The target is a DNA-binding protein from Actinomycetes, possibly a single domain of it, and the binder is an antibody Fv.

Target sequence: MEHKLLTLADVAELLNTSSAQVYALVRSGELPAMKMGGRGQWRIDPERLRQYIDRAHEQTQDWVKQNPMTRDEAVTEVDG

Starting Fv: VH: QVQLQQSRAELARPGASVKMSCKASGYTSILDYIQWVKQRPGQALEWIGYIIPQIGYTKNNQKFKDKATLTADKSSSTAYMQLSSLTSDDSAVYYCARTANLNIYWGQGTTLTVSS VL: DIVLTQSPAILSVTPGDSVSLSCRASQSAENYLHWYQQRSHESPRLLITYATNLASGIPSRFSGNGSGTDFTLNINSVETEDFGMYFCQQNWNSPFTFGGGTKLEIK

Co-folded model of the target and the binder:
């Protein structure tokens, strides 16, 4: 079985987002990728995508901890 | 919650092959991966490799590259590990663990006994 | 390969003691370091993910800290159910690796 690298479109489909958003992640360095050939065909190693997803979840958890919802934003027990 | 059910204990002769299964129940997250781990009695855990079933990607510990083959069936949510050319050193408990987001779920283990 | 070295190998304590278990990586694992408990004849039980995050259903007496190469699992006021083996694992780079373990035993 051959382990194929992923294209920007493959990643966009997997993440349910646009190729433009994936390109932005690649260009910012948030999603490690390699530029293949002379015309910049991008390829993503599935292991790096796995790491990116894991990292994204952790960063979201950290953000939530540092930005707790206020009583008004919760709107569940007091003001519906 | 995701639960992992591993296949029953195996008894095998040297030189044989066995194939173990690890079935997830419940909903899975994007790019979940299943790792396989070996533990001999009284010893530390050894990582065998992982598979990302959604895309069929595998990564094996070099130590196990000729011993273990990892596959998966997305439609049944089942990962498999085949151990070949068995020797007594392969007698161990084998665990699967599914990593999804920030959680890691472990199966109950499958005991393999290789004896003449 | 990122080699994980756990110390001490054996830690003998009385219930109620507070303890710290060490895991040191041969090169940076960033924060991709997880802690497990394993009681005799049981599957590993996840305690801490990503160095510091308490896993679901784990008592707050467990905590983790560190990053890079030096990581610590803390257990405040050890309970009788806490005795057993403790392992660290990194999943930053393949191959994923485990430490050799620390046995927490009753004094």
């Amino acid at each position: 079985m051959e382990h194929k690298l992923l294209t920007l479109a493959d990643v966009a489909e997997l993440l349910n987002t646009s190729s433009a958003q994936v390109y932005a992640l690649v260009r910012s360095g948030e999603l490690p990728a390699m530029k293949m050939g002379g015309r910049g065909q991008w390829r993503i190693d599935p292991e790096r995508l796995r790491q990116y997803i894991d990292r994204a979840h952790e960063q979201t958890q950290d953000w939530v901890k540092q930005n707790p919802m206020t009583r008004d934003e919760a709107v569940t027990e007091v003001d519906g | 919650q995701v639960q992992l059910q591993q296949s029953r204990a195996e008894l095998a002769r040297p030189g044989a092959s066995v194939k173990m299964s690890c079935k997830a129940s419940g909903y899975t997250s994007i790019l979940d991966y299943i790792q396989w781990v070996k533990q001999r009695p009284g010893q530390a855990l050894e990582w065998i490799g992982y598979i990302i079933p959604q895309i069929g990607y595998t990564k094996n510990n070099q130590k196990f590259k000729d011993k273990a083959t990892l596959t998966a069936d997305k439609s049944s949510s089942t990962a498999y590990m085949q151990l070949s050319s068995l020797t007594s050193d392969d007698s161990a408990v084998y665990y699967c663990a599914r990593t999804a987001n920030l959680n890691i779920y472990w199966g109950q283990g499958t005991t393999l006994t290789v004896s003449s | 390969d990122i080699v994980l070295t756990q110390s001490p190998a054996i830690l003998s304590v009385t219930p109620g003691d507070s303890v710290s278990l060490s895991c040191r990586a041969s090169q940076s694992a960033e924060n991709y370091l997880h802690w497990y408990q394993q009681r005799s004849h049981e599957s590993p039980r996840l305690l801490i993910t990503y160095a510091t995050n308490l896993a679901s259903g784990i008592p707050s007496r467990f905590s983790g800290n560190g990053s890079g190469t030096d990581f610590t699992l803390n257990i405040n006021s050890v309970e009788t159910e806490d005795f057993g083996m403790y392992f660290c694992q990194q999943n930053w780079n393949s191959p994923f690796t485990f430490g050799g373990g620390t046995k927490l035993e009753i004094k």

The site is mostly helical, comprising L14, L15 and much of the stretch from P46 to D62, with loop residues M1, H3, L6 and D45 alongside. Antibody residues carry the prefix H: (heavy chain) or L: (light chain) and are numbered sequentially along each chain; unprefixed residues belong to the target. All structures and binding effects described here are computed, and none is measured. Each round is compared with the parent, the best design up to that point.

Round 1 introduces H:Y33R in CDR-H1 and is predicted to be neutral. The tyrosine lies against R50 and hydrogen bonds to both R50 and D54. The arginine keeps the packing and forms a salt bridge with D54, but brings its positive charge close to R50, while H:Y50 loses contact with that residue. These gains and costs plausibly cancel, and the parent is retained.

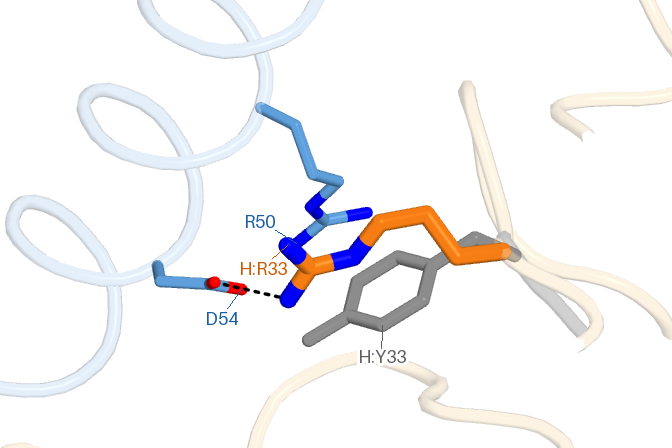
H:Y33R beside R50 and D54, with the old side chain in gray, the new one in orange and target residues in blue. Each close-up shows one of several predicted models, with close polar atoms joined by dashes; only those that persist from model to model count as bonds in the text.

In round 2, H:I52L in CDR-H2 ranks worse and is dropped. The isoleucine only grazes P46 and R50, yet the leucine variant cannot be placed reliably on the target. Such light contact does not explain the loss, although the shape of the β-branched side chain may matter to the loop.

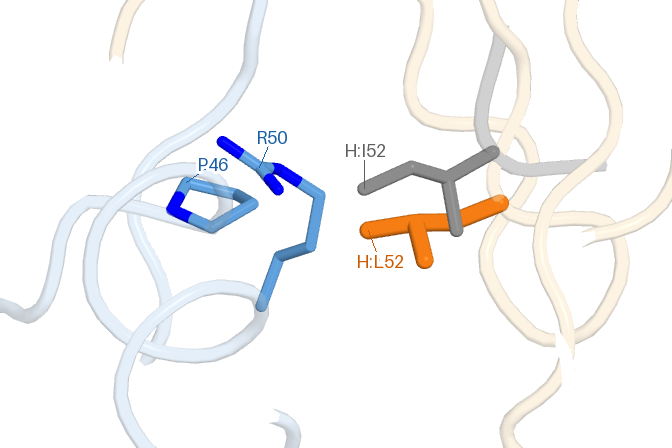
H:I52L with target residues P46 and R50.

With L:Y32F in CDR-L1, round 3, the modelled interaction gets stronger. The tyrosine hydrogen bonds to the backbone of Q51 and rests against D54. Phenylalanine gives up that bond and lies against both residues. The ring appears to be the useful part, and the hydroxyl may not repay the cost of shedding its water. This variant becomes the parent.

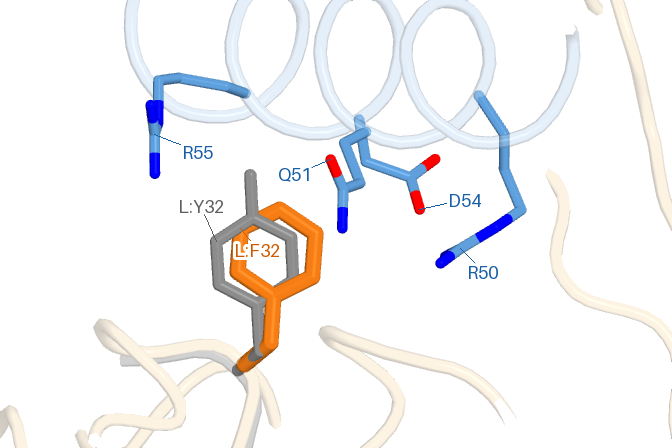
L:Y32F with R50, Q51, D54 and R55.

Round 4 tests H:T58R in CDR-H2, which leaves the ranking essentially unchanged. Threonine brushes M1 and E2 at the target's N-terminus, and arginine brushes M1 and H3. The longer, charged side chain finds no firm partner at this edge of the site and is not kept.

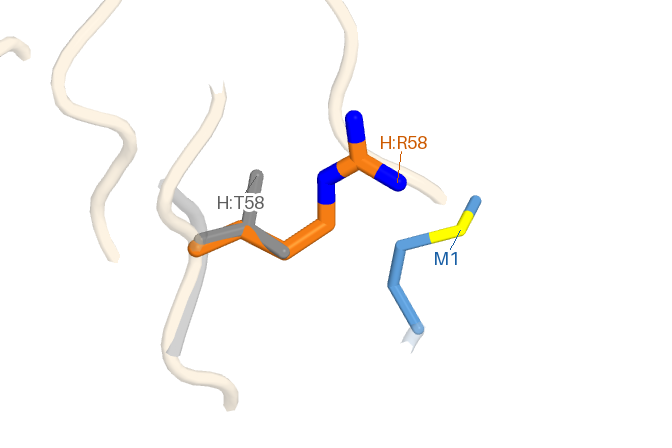
H:T58R near M1.

H:N101G in CDR-H3, round 5, is predicted to be beneficial. The asparagine's hydrogen bond to H57 is lost, and glycine makes only marginal contact there. Elsewhere, H:Y50 settles against E47, and L:Y50 trades its contacts with D54 for packing against E58. Removing the side chain may let the loop and its neighbours fit the helix more comfortably. The substitution is carried forward, giving a parent with L:Y32F/H:N101G.

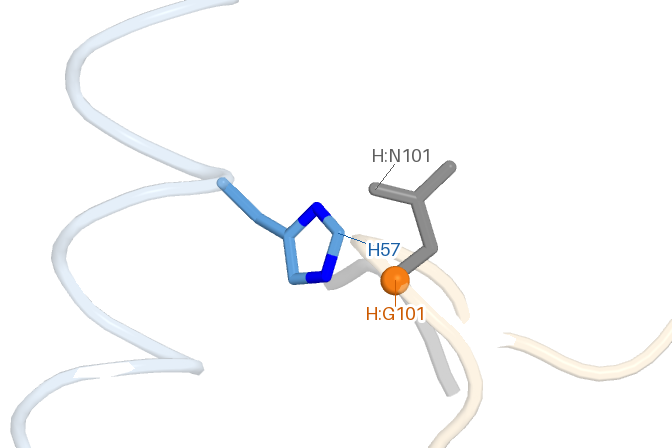
H:N101G next to H57.

Round 6 places H:T99G in the same loop, and the modelled interaction gets weaker. Threonine has only slight contact with D54, and glycine has no lasting contact with the target. H:Y33 also loses its hydrogen bonds to R50 and D54 and its packing against D54, although L:Y50 regains contact with D54. The threonine may therefore help hold H:Y33 in position, and it stays.

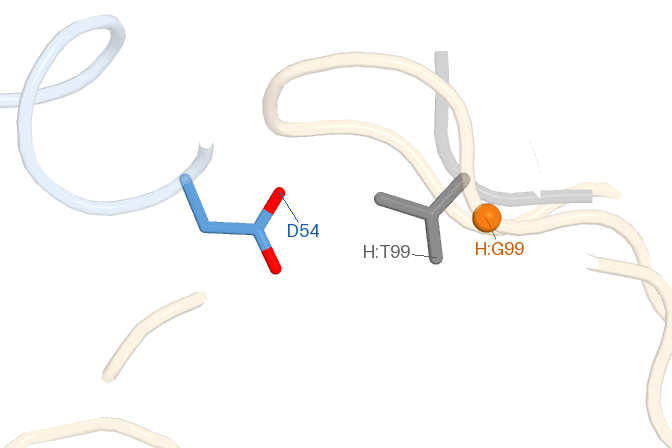
H:T99G near D54.

Round 7 combines L:Y50K/L:S94Y/L:F96R in CDR-L2 and CDR-L3 and ranks far worse. In the parent, L:Y50 lies against E58, L:S94 hydrogen bonds to E47, and L:F96 contacts R50. The variant has no dependable binding geometry and is discarded. An arginine facing R50 could be repelled, and tyrosine could crowd E47, but the loss cannot be assigned to any one substitution.

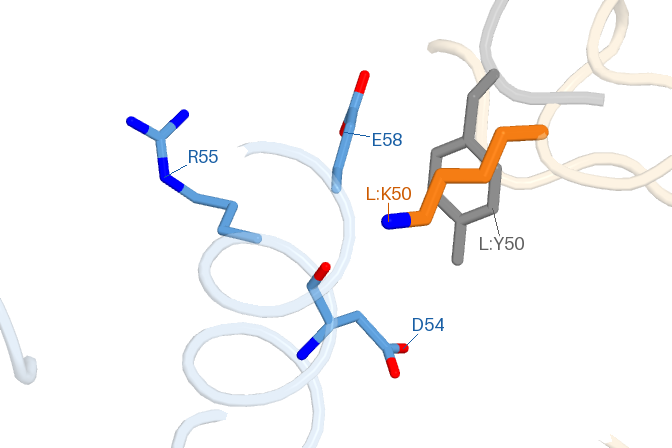
L:Y50K with D54, R55 and E58.

In round 8, H:I52F is predicted to be strongly deleterious. Phenylalanine packs against R50, which isoleucine only skims, but H:Y33 loses its hydrogen bonds to R50 and D54 and its packing against D54. The ring probably disturbs the arrangement around these residues. Since leucine also ranks below the parent, the position seems to depend on shape as well as hydrophobicity, and isoleucine is retained.

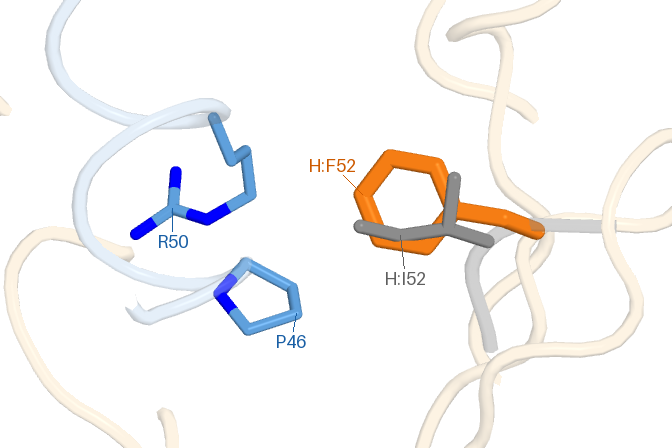
H:I52F with P46 and R50.

For H:Y50D/L:E30R/L:F32W, round 9, the modelled interaction gets much weaker. In the parent, H:Y50 of CDR-H2 packs and hydrogen bonds with E47 and R50. In CDR-L1, L:E30 forms a salt bridge with R55, and L:F32 rests against D54 and R55. The variant yields no trustworthy complex and is set aside. It would put like charges near both E47 and R55 and enlarge a contacting ring, and this round does not separate those effects.

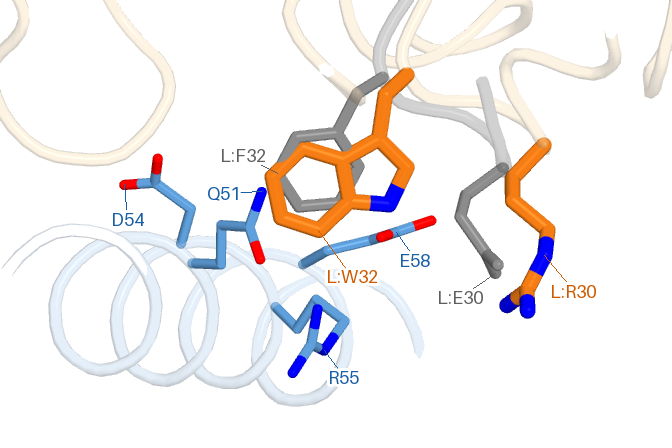
L:F32W and L:E30R with Q51, D54, R55 and E58.

Round 10 makes L:F96W in CDR-L3, with a neutral predicted effect. Tryptophan lies against R50 as phenylalanine does, and either ring offers a suitable face for an arginine side chain. H:Y33 loses its hydrogen bond to R50, and L:Y50 moves its contact from E58 to D54. The larger ring is tolerated without a clear gain, so the parent stands.

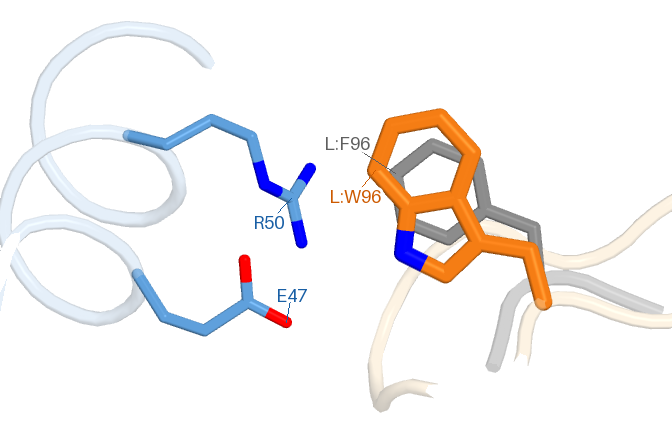
L:F96W with E47 and R50.

H:Y33A, round 11, ranks worse and is not adopted. Tyrosine packs and hydrogen bonds with both R50 and D54, whereas alanine hardly reaches R50. H:Y50 also loses its packing against E47, and a new hydrogen bond from H:Y57 to D45 evidently does not compensate. Together with the tolerated arginine, this suggests that the position needs a side chain long enough to engage R50 and D54.

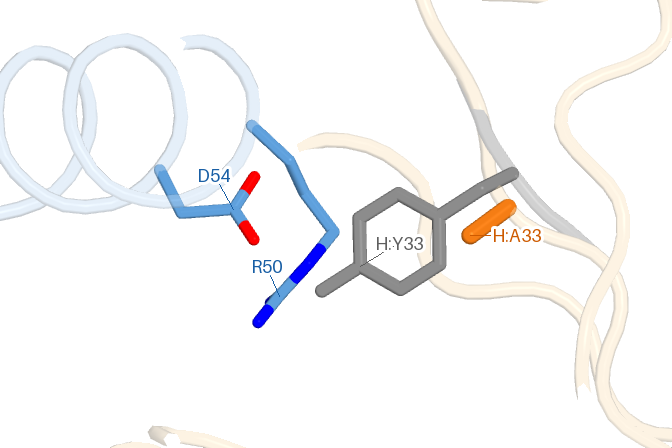
H:Y33A with R50 and D54.

Round 12 tests H:Y50D alone, and the substitution is predicted to be highly deleterious. The tyrosine's packing and hydrogen bonds with E47 and R50 disappear, and aspartate forms no persistent contact. The Fv shifts on the target, and H:Y33 loses its bonds to R50 and D54. Aspartate is probably too short to pair with R50 and may be repelled by E47. This substitution, which is rejected, could by itself account for the loss in round 9.

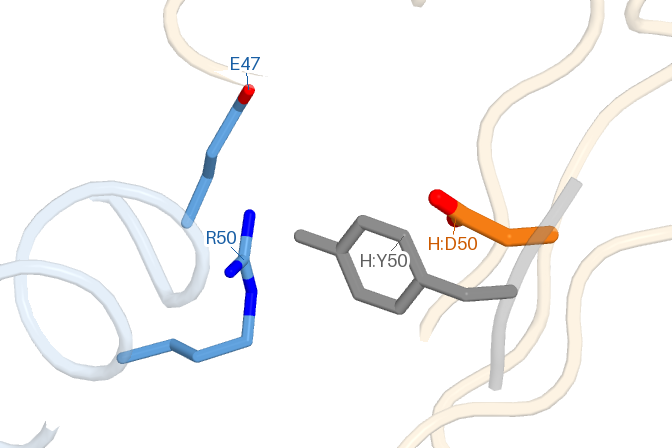
H:Y50D with E47 and R50.

In round 13, L:F96N makes the modelled interaction weaker. Phenylalanine contacts R50, while the smaller, polar asparagine keeps no stable contact with the target. Given that tryptophan is tolerated, a broad aromatic surface against R50 appears to be what this position supplies. The parent is unchanged.

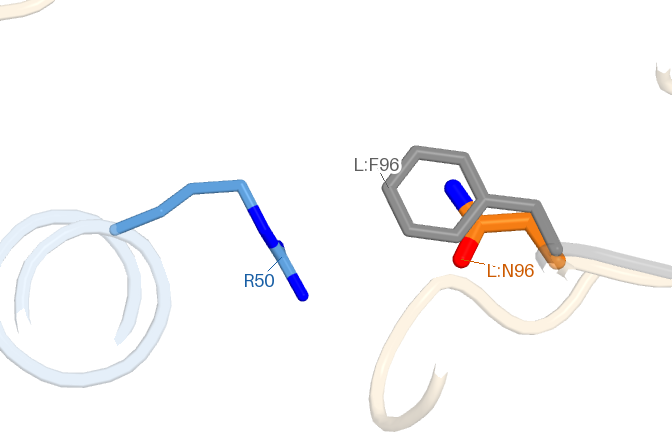
L:F96N near R50.

H:Y33S in round 14 ranks worse than the parent. Serine only grazes R50 and reproduces neither the packing nor the hydrogen bonds of tyrosine with R50 and D54. As with alanine, reach is the likely limitation, since a hydroxyl so near the backbone cannot stand in for one at the end of a ring. Tyrosine is kept.

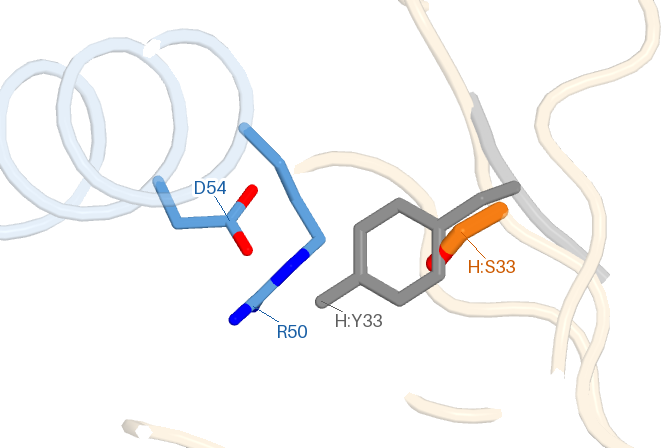
H:Y33S with R50 and D54.

Round 15 combines H:G56D/L:N91Y/L:F96W and is predicted to be beneficial, making it the new parent. Position H:56 in CDR-H2 has no sustained target contact before or after. In CDR-L3, L:Y91 preserves the backbone hydrogen bond to R50 and adds packing against D54, while L:W96 maintains contact with R50. Elsewhere, H:I52 closes against R50, L:Y50 meets R55, and framework residue L:T49 hydrogen bonds to E58. In exchange, H:Y33 loses its bond to R50, H:Y50 its packing against R50, and L:N31 its bond to E58. Because L:F96W alone is neutral, the added ring at L:91 is a plausible contributor, but neither it nor H:G56D is tested in isolation.

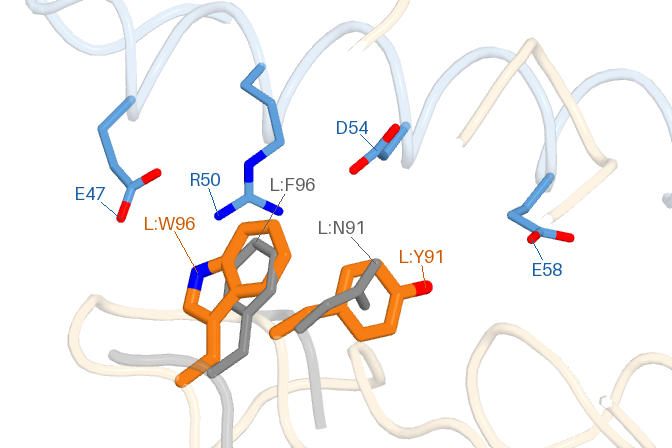
L:N91Y and L:F96W with E47, R50, D54 and E58.

The best design overall carries H:G56D/H:N101G/L:Y32F/L:N91Y/L:F96W. It ranks far better than the starting Fv, and its interface is predicted with confidence.

Final Fv: VH: QVQLQQSRAELARPGASVKMSCKASGYTSILDYIQWVKQRPGQALEWIGYIIPQIDYTKNNQKFKDKATLTADKSSSTAYMQLSSLTSDDSAVYYCARTAGLNIYWGQGTTLTVSS VL: DIVLTQSPAILSVTPGDSVSLSCRASQSAENFLHWYQQRSHESPRLLITYATNLASGIPSRFSGNGSGTDFTLNINSVETEDFGMYFCQQYWNSPWTFGGGTKLEIK

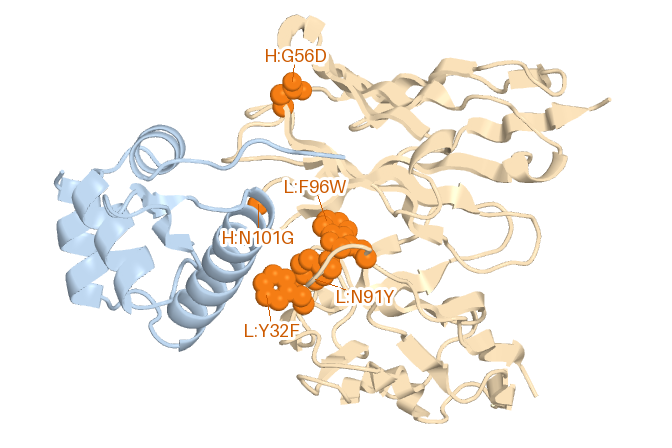
The final complex, with the target in pale blue, the binder in pale orange and side chains that differ from the start as orange spheres.

The predictions favor a binder that surrounds the charged helical face at E47, R50 and D54 with large, mostly aromatic side chains. H:33 needs the reach to contact R50 and D54, which tyrosine and arginine both provide. Tyrosine is preferred to aspartate at H:50, facing E47, and either phenylalanine or tryptophan suits L:96, against R50. Near Q51 and R55, phenylalanine is favored over tyrosine at L:32. Tyrosine at L:91 adds contact with D54, though its support comes only from a combination. In the final model, H:L31, H:I55 and H:Y57 cover the largely nonpolar patch around L14, L49 and P46, H:L102 lies against H57, E58 and Q61, and CDR-L3 hydrogen bonds to E47, R48, R50 and Q51.

The models also favor isoleucine at H:52 and threonine at H:99, despite their initially light contacts, and glycine over asparagine at H:101. The changes to avoid are short side chains at H:33 or L:96, aspartate at H:50, leucine or phenylalanine at H:52, and glycine at H:99. Individual hydrogen bonds can be given up, as at L:32 and H:101, whereas changes that break the contact between position H:33 and D54 consistently rank worse.